The binder covered a surface of 5-carboxymethyl-2-hydroxymuconate delta isomerase from Streptomycetaceae formed by parts of two helices, the loops adjoining them and the amino terminus of the chain. The target sequence was: MPHITVDYSPQLADAFDRPGFVRELHPLVREWVASRGVCKTFFRPAAETWVDASDGQLVAFVHIAIGLLPGRPEGLKARLSEEVLRLLDKHLRPVLGREVVRSAEVRDLTASYRLRTGW

The binder was a 123-residue nanobody (VHH) that initially could not be placed on the target with confidence. Its starting sequence was: EVQLVESGGGVVQPGRSLRLSCAASGFTPKDELAHWVRQAPGKGLEWIGNIGTGPRAKYNPSLKSLVTISRDDSTNTLYLQMNSLRAEDTAIYYCARFIEEDVVQFDFDRYYWGKGTLVTVSS

All structures and all changes in binding came from computation, and none was measured. In each trial a script applied one or more mutations to the parent sequence, meaning the best design up to that point. Mutations always refer to the binder, and residues were numbered sequentially along each chain, without an antibody numbering scheme.

Trial 1 introduced Tyr111Ser in the third complementarity-determining region (CDR3), where the uncertain pose left the tyrosine without assignable contacts. With this mutation, the binder was predicted to bind the target more tightly, and the variant became the parent sequence. Ser111 lightly touched target Pro70 and Gly71. Such slight contact suggested that the benefit lay in removing a bulky ring beside this loop.

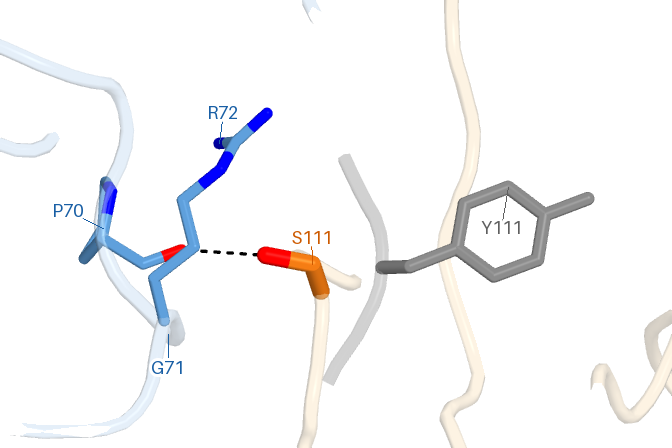
Tyr111Ser with target Pro70, Gly71 and Arg72, showing the old side chain in gray, the new one in orange and target residues in blue. Only one of the repeated predictions is pictured each time, with dashes for its possible hydrogen bonds; the text counts only contacts that most of the models share.

Trial 2 made Phe108Asp in CDR3, replacing a phenylalanine that had no consistent contact with the target. Against the parent sequence, predicted binding was about equivalent, and the mutation was not kept. The pose shifted, but the aspartate also found no lasting partner, which may explain why so large a chemical change mattered so little.

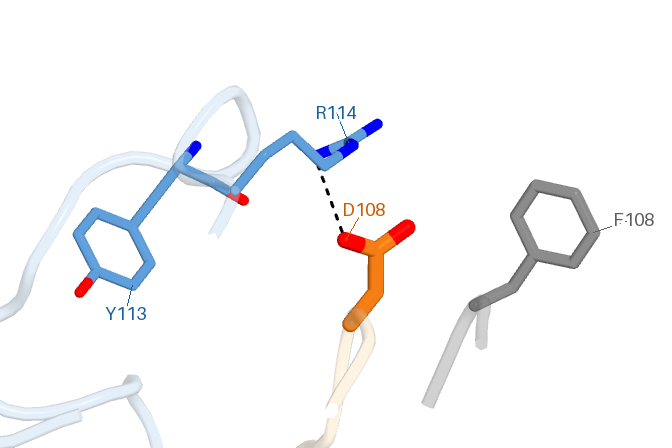
Phe108Asp with target Tyr113 and Arg114, the old binder superposed on the new pose.

Trial 3 tested Glu100Asn, removing the charge from a CDR3 residue that did not steadily engage the target. Swapping in asparagine left a design expected to bind much like the parent sequence, which was retained. Although the binder moved, Asn100 remained unengaged, so the charge apparently contributed little at this stage.

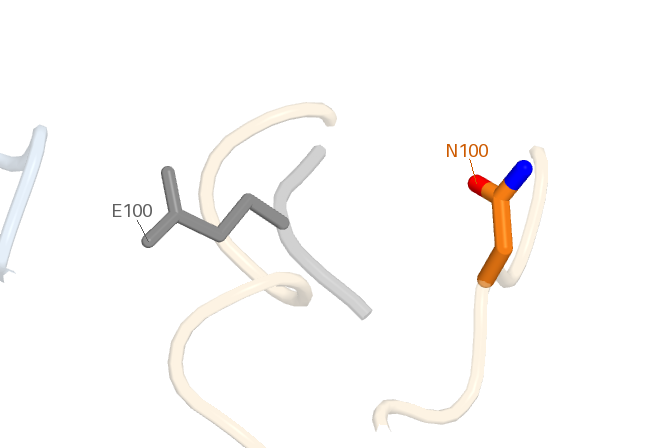
Glu100Asn, the old binder superposed on the new pose, with no target residue near enough to draw.

Trial 4 combined Phe108Asp, Asp109Tyr and Ser111Thr in CDR3. Of the old residues only the serine reached the target, grazing Pro70 and Gly71. With these mutations, the binder appeared in the model to bind more tightly, and all three were carried forward.

In a shifted pose, Asp108 lay against target Met1, Ser35, Arg36 and Gly37, hydrogen bonding to Ser35 and to the backbone of Arg36 and Gly37. Tyr109 rested on target Arg36, and Thr111 brushed the target loop from Pro70 to Arg72. Binder Glu100 gained a salt bridge to target Arg36, while binder Asp107 engaged target Met1 and Gly37. A carboxylate suits a loop offering hydroxyl and amide donors, but Phe108Asp alone had been neutral, so the gain probably required at least one of its companions.

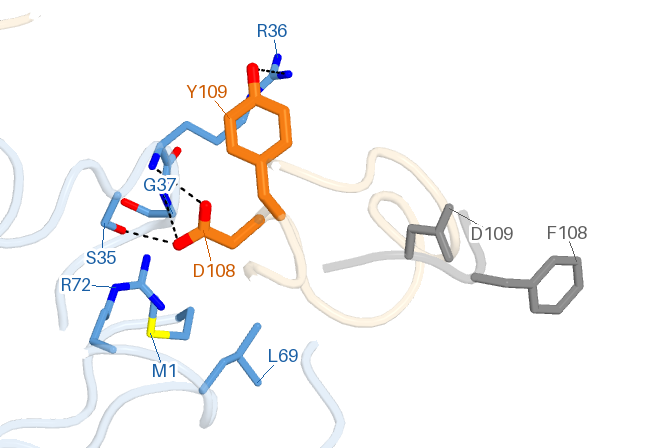
Phe108Asp and Asp109Tyr with target Met1, Ser35, Arg36, Gly37, Leu69 and Arg72, the old binder superposed on the new pose.

Trial 5 joined Thr28Ala in CDR1 with Gln105Pro and Asp107Met in CDR3. Thr28 had no regular partner, and Gln105 skimmed target Arg114 and Leu115. Asp107 hydrogen bonded to the backbone of target Met1 and Val38 and packed against Met1, Gly37 and Leu115. Relative to the parent sequence, computed binding was weaker, and the set was dropped.

Ala28 and Pro105 made no stable contacts, and Met107 only grazed target Arg36. Binder Phe106 lost its packing, and binder Asp108 its bond to target Gly37. Lost hydrogen bonds or a loop constrained by proline could each have been responsible.

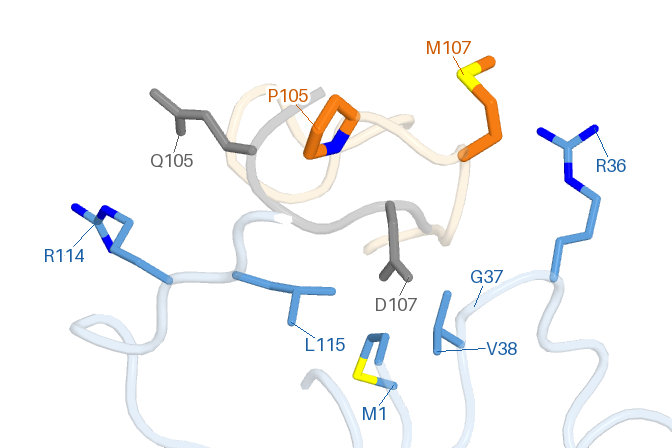
Asp107Met and Gln105Pro with target Met1, Arg36, Gly37, Val38, Arg114 and Leu115.

Trial 6 introduced Phe106Asn, Asp107Pro and Asp108Glu. Phe106 had lain against target Leu69 and Tyr113, while the two aspartates held target Met1 and the stretch from Ser35 to Val38. Swapping in these residues gave a weaker predicted binder, which was discarded. Asn106 made only glancing contact with target Leu115 and Thr117, and Pro107 and Glu108 were disengaged. Binder Glu100 lost its salt bridge, although framework Leu45 gained a backbone hydrogen bond with target Glu31. The decline probably reflected the collective loss of CDR3 contacts.

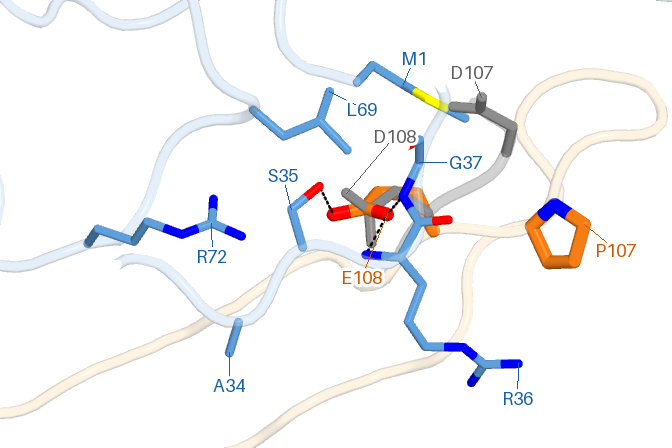
Asp108Glu and Asp107Pro with target Met1, Ala34, Ser35, Arg36, Gly37, Leu69 and Arg72.

Trial 7 made Phe98Val at the start of CDR3, where the ring just reached target Ala34. With valine there, the binder was predicted to bind far less tightly, and the parent sequence stood. No reliable pose remained. The slight original contact did not explain so large an effect, though the ring may have supported the shape of this version of the loop.

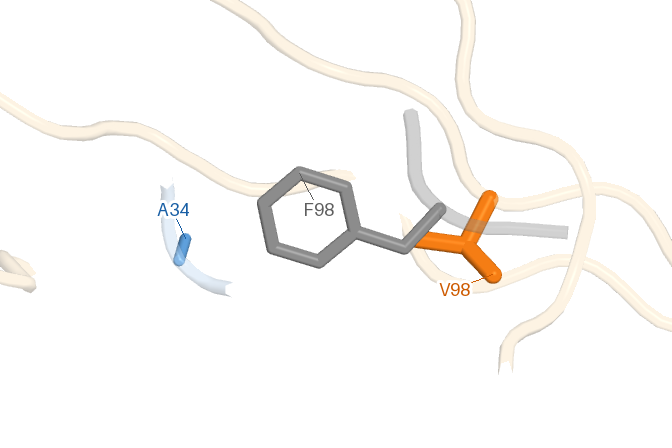
Phe98Val with target Ala34.

Trial 8 combined Phe106Tyr, Asp108Tyr and Tyr109Arg. On the target, Phe106 had contacted Leu69 and Tyr113, Asp108 had contacted Met1 and Ser35 through Gly37, and Tyr109 had contacted Arg36. Compared with the parent sequence, modelled binding was far weaker, and the mutations were rejected. The variant could not be placed with confidence. Removing a carboxylate and adding a positive charge beside a target arginine was plausibly unfavorable, but no mutation was tested separately.

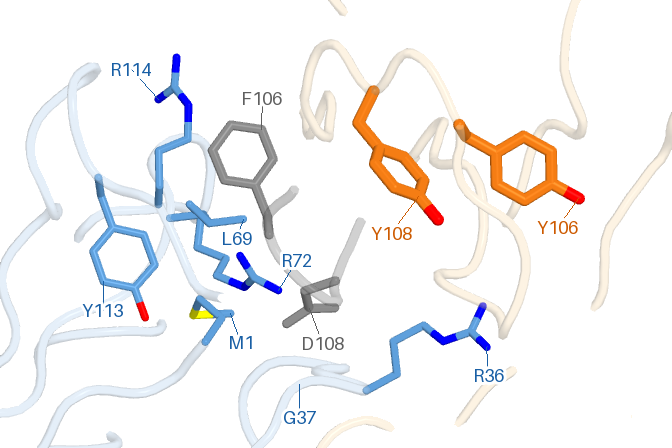
Asp108Tyr and Phe106Tyr with target Met1, Arg36, Gly37, Leu69, Arg72, Tyr113 and Arg114, the variant superposed on the earlier pose.

Trial 9 tested Lys58Asn in CDR2 with Glu100Pro and Thr111Asp in CDR3. Lys58 had no persistent contact, Glu100 formed the salt bridge to target Arg36, and Thr111 brushed target Pro70, Gly71 and Arg72. Once these were swapped in, the design ended up a much weaker binder in the prediction and was set aside. Its pose was uncertain. Proline could not preserve the salt bridge and may have distorted CDR3, although the other mutations could also have contributed.

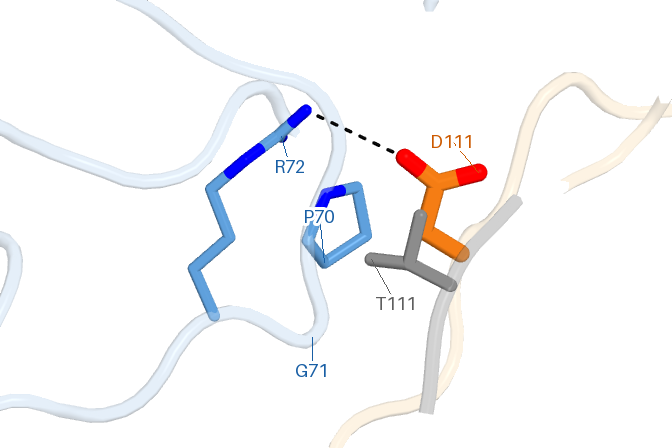
Thr111Asp with target Pro70, Gly71 and Arg72.

Trial 10 introduced Phe98Thr, Phe106Asp and Arg110Phe in CDR3. Phe98 had grazed target Ala34, Phe106 had rested on target Leu69 and Tyr113, and Arg110 had lacked a steady partner. With these mutations, the binder was computed to bind more tightly, and it became the parent sequence.

Asp106 formed a salt bridge and a backbone hydrogen bond with target Arg36, which no longer paired with binder Glu100. Phe110 packed against target Ala34, while Thr98 made no lasting contact. Binder Asp107 exchanged its contacts with target Val38 and Leu115 for backbone bonds to Ser35, Arg36 and Gly37. The more negative loop may have suited this arginine-bearing surface, and the new ring may have compensated for the one removed at position 98.

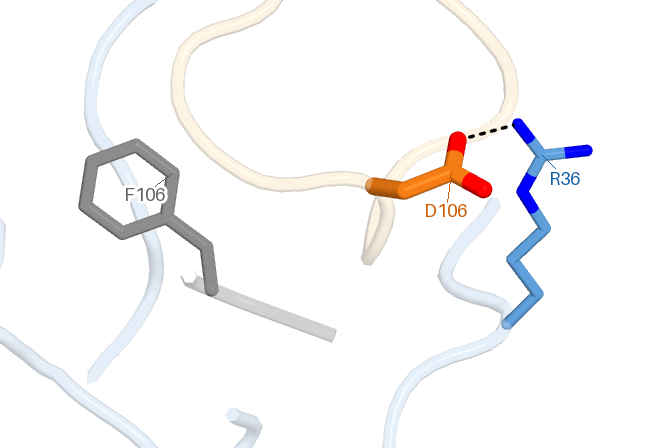
Phe106Asp with target Arg36, the old binder superposed on the new pose.

Trial 11 made Asp106Glu, lengthening the side chain that paired with target Arg36. Against the parent sequence, expected binding was roughly equivalent, and aspartate was kept. Glu106 preserved the backbone hydrogen bond but not the salt bridge, suggesting that this charge pair added little by itself.

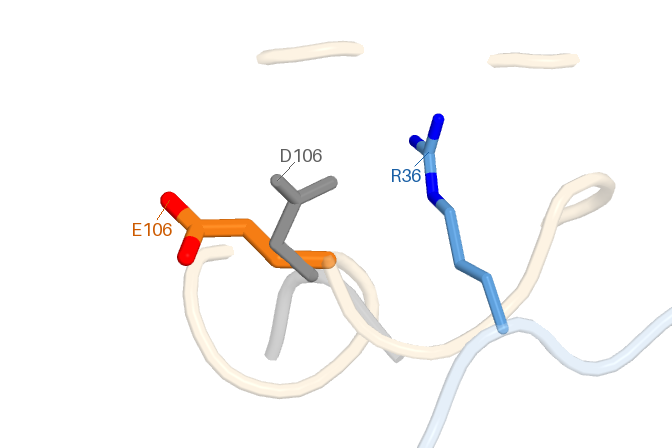
Asp106Glu with target Arg36.

Trial 12 tested Gln105Tyr, replacing a glutamine that by then packed against target Tyr113 and hydrogen bonded to its backbone. Swapping in tyrosine produced a design predicted to bind about as well as the parent sequence, which stayed unchanged. Tyr105 leaned on target Leu69 instead, and this hydrophobic contact may have offset those lost.

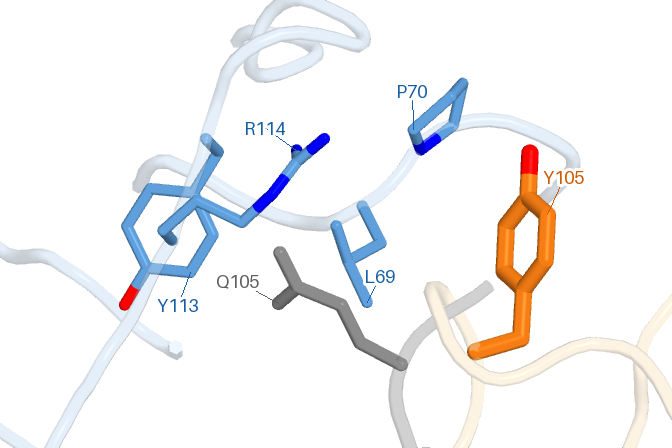
Gln105Tyr with target Leu69, Pro70, Tyr113 and Arg114.

Trial 13 introduced Gln105Trp at the same contact with target Tyr113. With tryptophan, the binder appeared in the model to bind less tightly, and the mutation was dropped. Trp105 lay against target Arg114 and Leu115. Binder Asp108 gained packing against target Met1, and binder Asp106 lost its salt bridge. Because tyrosine had been tolerated and that bridge had seemed dispensable, the larger indole may have fitted poorly and disturbed the neighboring loop residues.

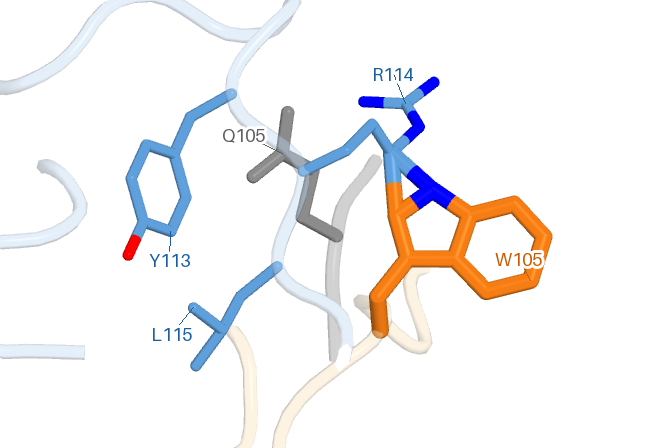
Gln105Trp with target Tyr113, Arg114 and Leu115, the old binder superposed on the new pose.

Trial 14 made Asp108Ser, at an aspartate that in this parent sequence formed a salt bridge with target Arg72. Relative to that sequence, predicted binding was weaker, so aspartate remained. Ser108 only skimmed target Leu69 and Arg72, and the bridge from binder Asp106 to target Arg36 also disappeared. The short, neutral serine probably could not replace the charge pairing with target Arg72.

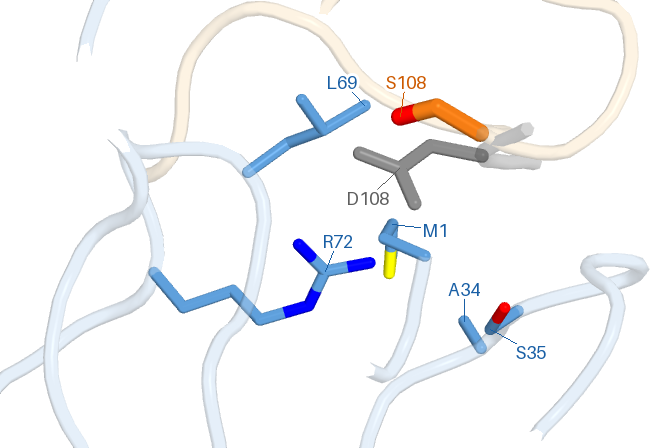
Asp108Ser with target Met1, Ala34, Ser35, Leu69 and Arg72.

Trial 15 combined Gln105Trp, Asp107Val and Phe110Val. Gln105 had engaged target Tyr113, Asp107 had hydrogen bonded to target Met1 and Ser35 through Gly37, and Phe110 had covered target Ala34. Swapping in all three yielded a far weaker computed binder, which was not pursued. No dependable pose emerged. Tryptophan had been unfavorable alone, and the two β-branched valines may have added to the cost by altering the backbone and reducing packing.

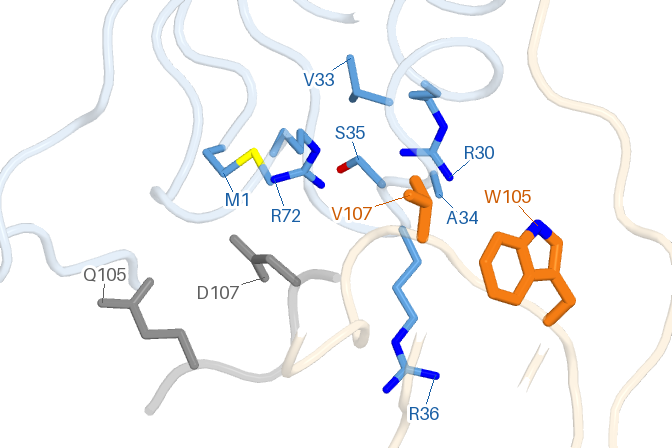
Asp107Val and Gln105Trp with target Met1, Arg30, Val33, Ala34, Ser35, Arg36 and Arg72, the variant superposed on the earlier pose.

Trial 16 tested Ile99Gln, Asp107Val and Asp108Arg in CDR3. Ile99 had no stable contact, Asp107 held target Met1 and Ser35 through Gly37, and Asp108 paired with target Arg72. With these mutations, the binder was expected to bind much less tightly, and the parent sequence was retained. The variant had no well-defined placement. Charge reversal opposite target Arg72 was a plausible cause, but it could not be separated from the other changes.

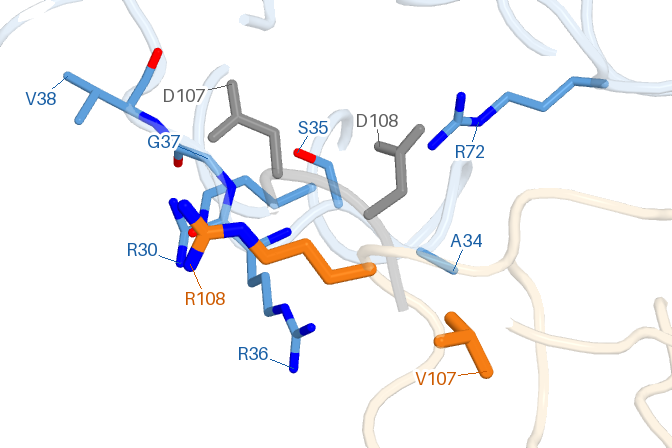
Asp107Val and Asp108Arg with target Arg30, Ala34, Ser35, Arg36, Gly37, Val38 and Arg72, the variant superposed on the earlier pose.

Trial 17 introduced Asp106Ser, removing the carboxylate that bridged to target Arg36. Compared with the parent sequence, modelled binding was about equivalent, and the mutation was not adopted. Ser106 touched that arginine only lightly, while binder Asp108 gained packing against target Leu69. As with glutamate, the salt bridge at this position seemed nonessential.

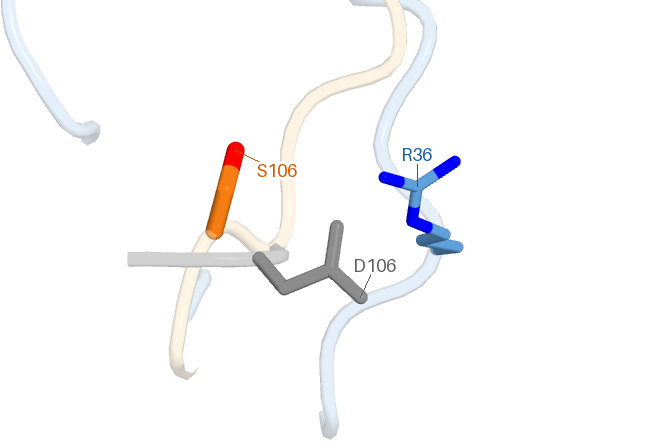
Asp106Ser with target Arg36.

Trial 18 made Asp107Met. The aspartate had bonded to the backbone of target Met1, packed against target Gly37 and used its own backbone to bond with target Ser35, Arg36 and Gly37. Swapping in methionine gave a stronger predicted binder, and the mutation was kept.

The pose shifted, and Met107 packed against target Ala34 while its backbone bonded to target Ala34 and Arg72. Framework Leu45 gained a backbone bond with target Trp32, and binder Gln105 engaged target Arg36. Binder Asp106 lost its salt bridge, and binder Tyr109 lost its contacts with target Ala34. The flexible, nonpolar side chain probably favored this new seating. The same mutation had belonged to an unfavorable set in trial 5, with other mutations and a different parent sequence.

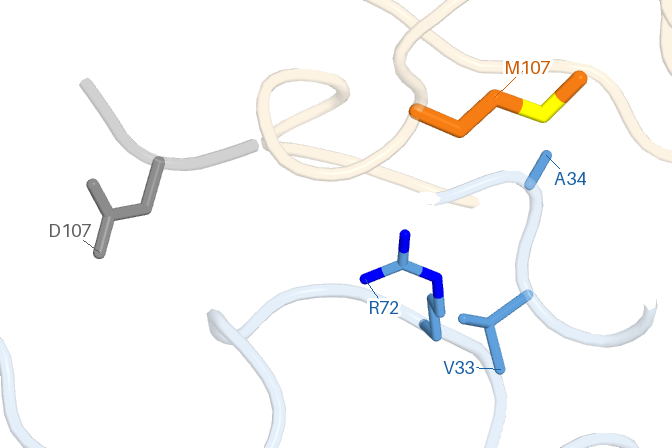
Asp107Met with target Val33, Ala34 and Arg72, the old binder superposed on the new pose.

The trial 18 design was the best overall and was predicted to bind far better than the start. It carried Phe98Thr, Phe106Asp, Asp107Met, Phe108Asp, Asp109Tyr, Arg110Phe and Tyr111Thr, all in CDR3. Its sequence was: EVQLVESGGGVVQPGRSLRLSCAASGFTPKDELAHWVRQAPGKGLEWIGNIGTGPRAKYNPSLKSLVTISRDDSTNTLYLQMNSLRAEDTAIYYCARTIEEDVVQDMDYFTYWGKGTLVTVSS

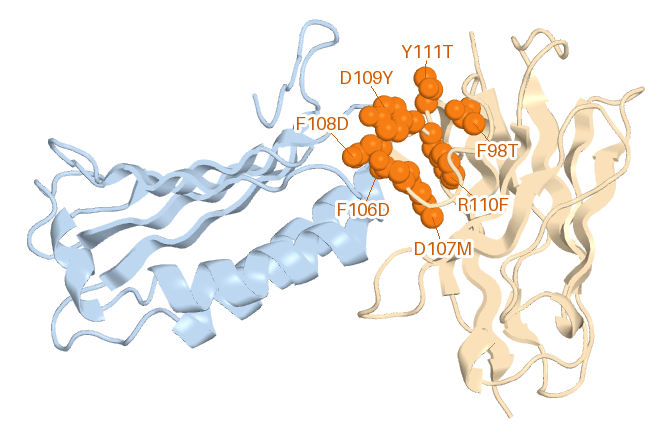
The final complex, with the target in pale blue, the binder in pale orange and side chains that differ from the start as orange spheres.

The final interface, modelled with moderate confidence, rested on binder residues 105 to 108 and on framework positions that were never varied. In the framework, Leu45 made backbone bonds with target Glu31 and Trp32 and packed against target Val33, Ala34 and Leu76. Binder Gln39 and Tyr94 both hydrogen bonded to target Arg79 and lay against target Trp32 and Pro73, respectively. Binder Trp113 covered target Gly71 through Pro73.

Within CDR3, the predictions favored aspartate at 108, which paired with target Arg72 and hydrogen bonded to target Met1 and Ser35, and methionine at 107 against target Ala34. They favored polar residues facing target Arg36, namely glutamine at 105 and aspartate at 106, although before the last shift in pose tyrosine served about equally at 105, as did glutamate or serine at 106. A small hydroxyl-bearing residue was preferred to tyrosine at 111. The predictions disfavored tryptophan at 105, serine at 108 and valine in place of Phe98 and, less certainly as to cause, combinations that put proline into CDR3, valine at 107 or arginine at 108 or 109.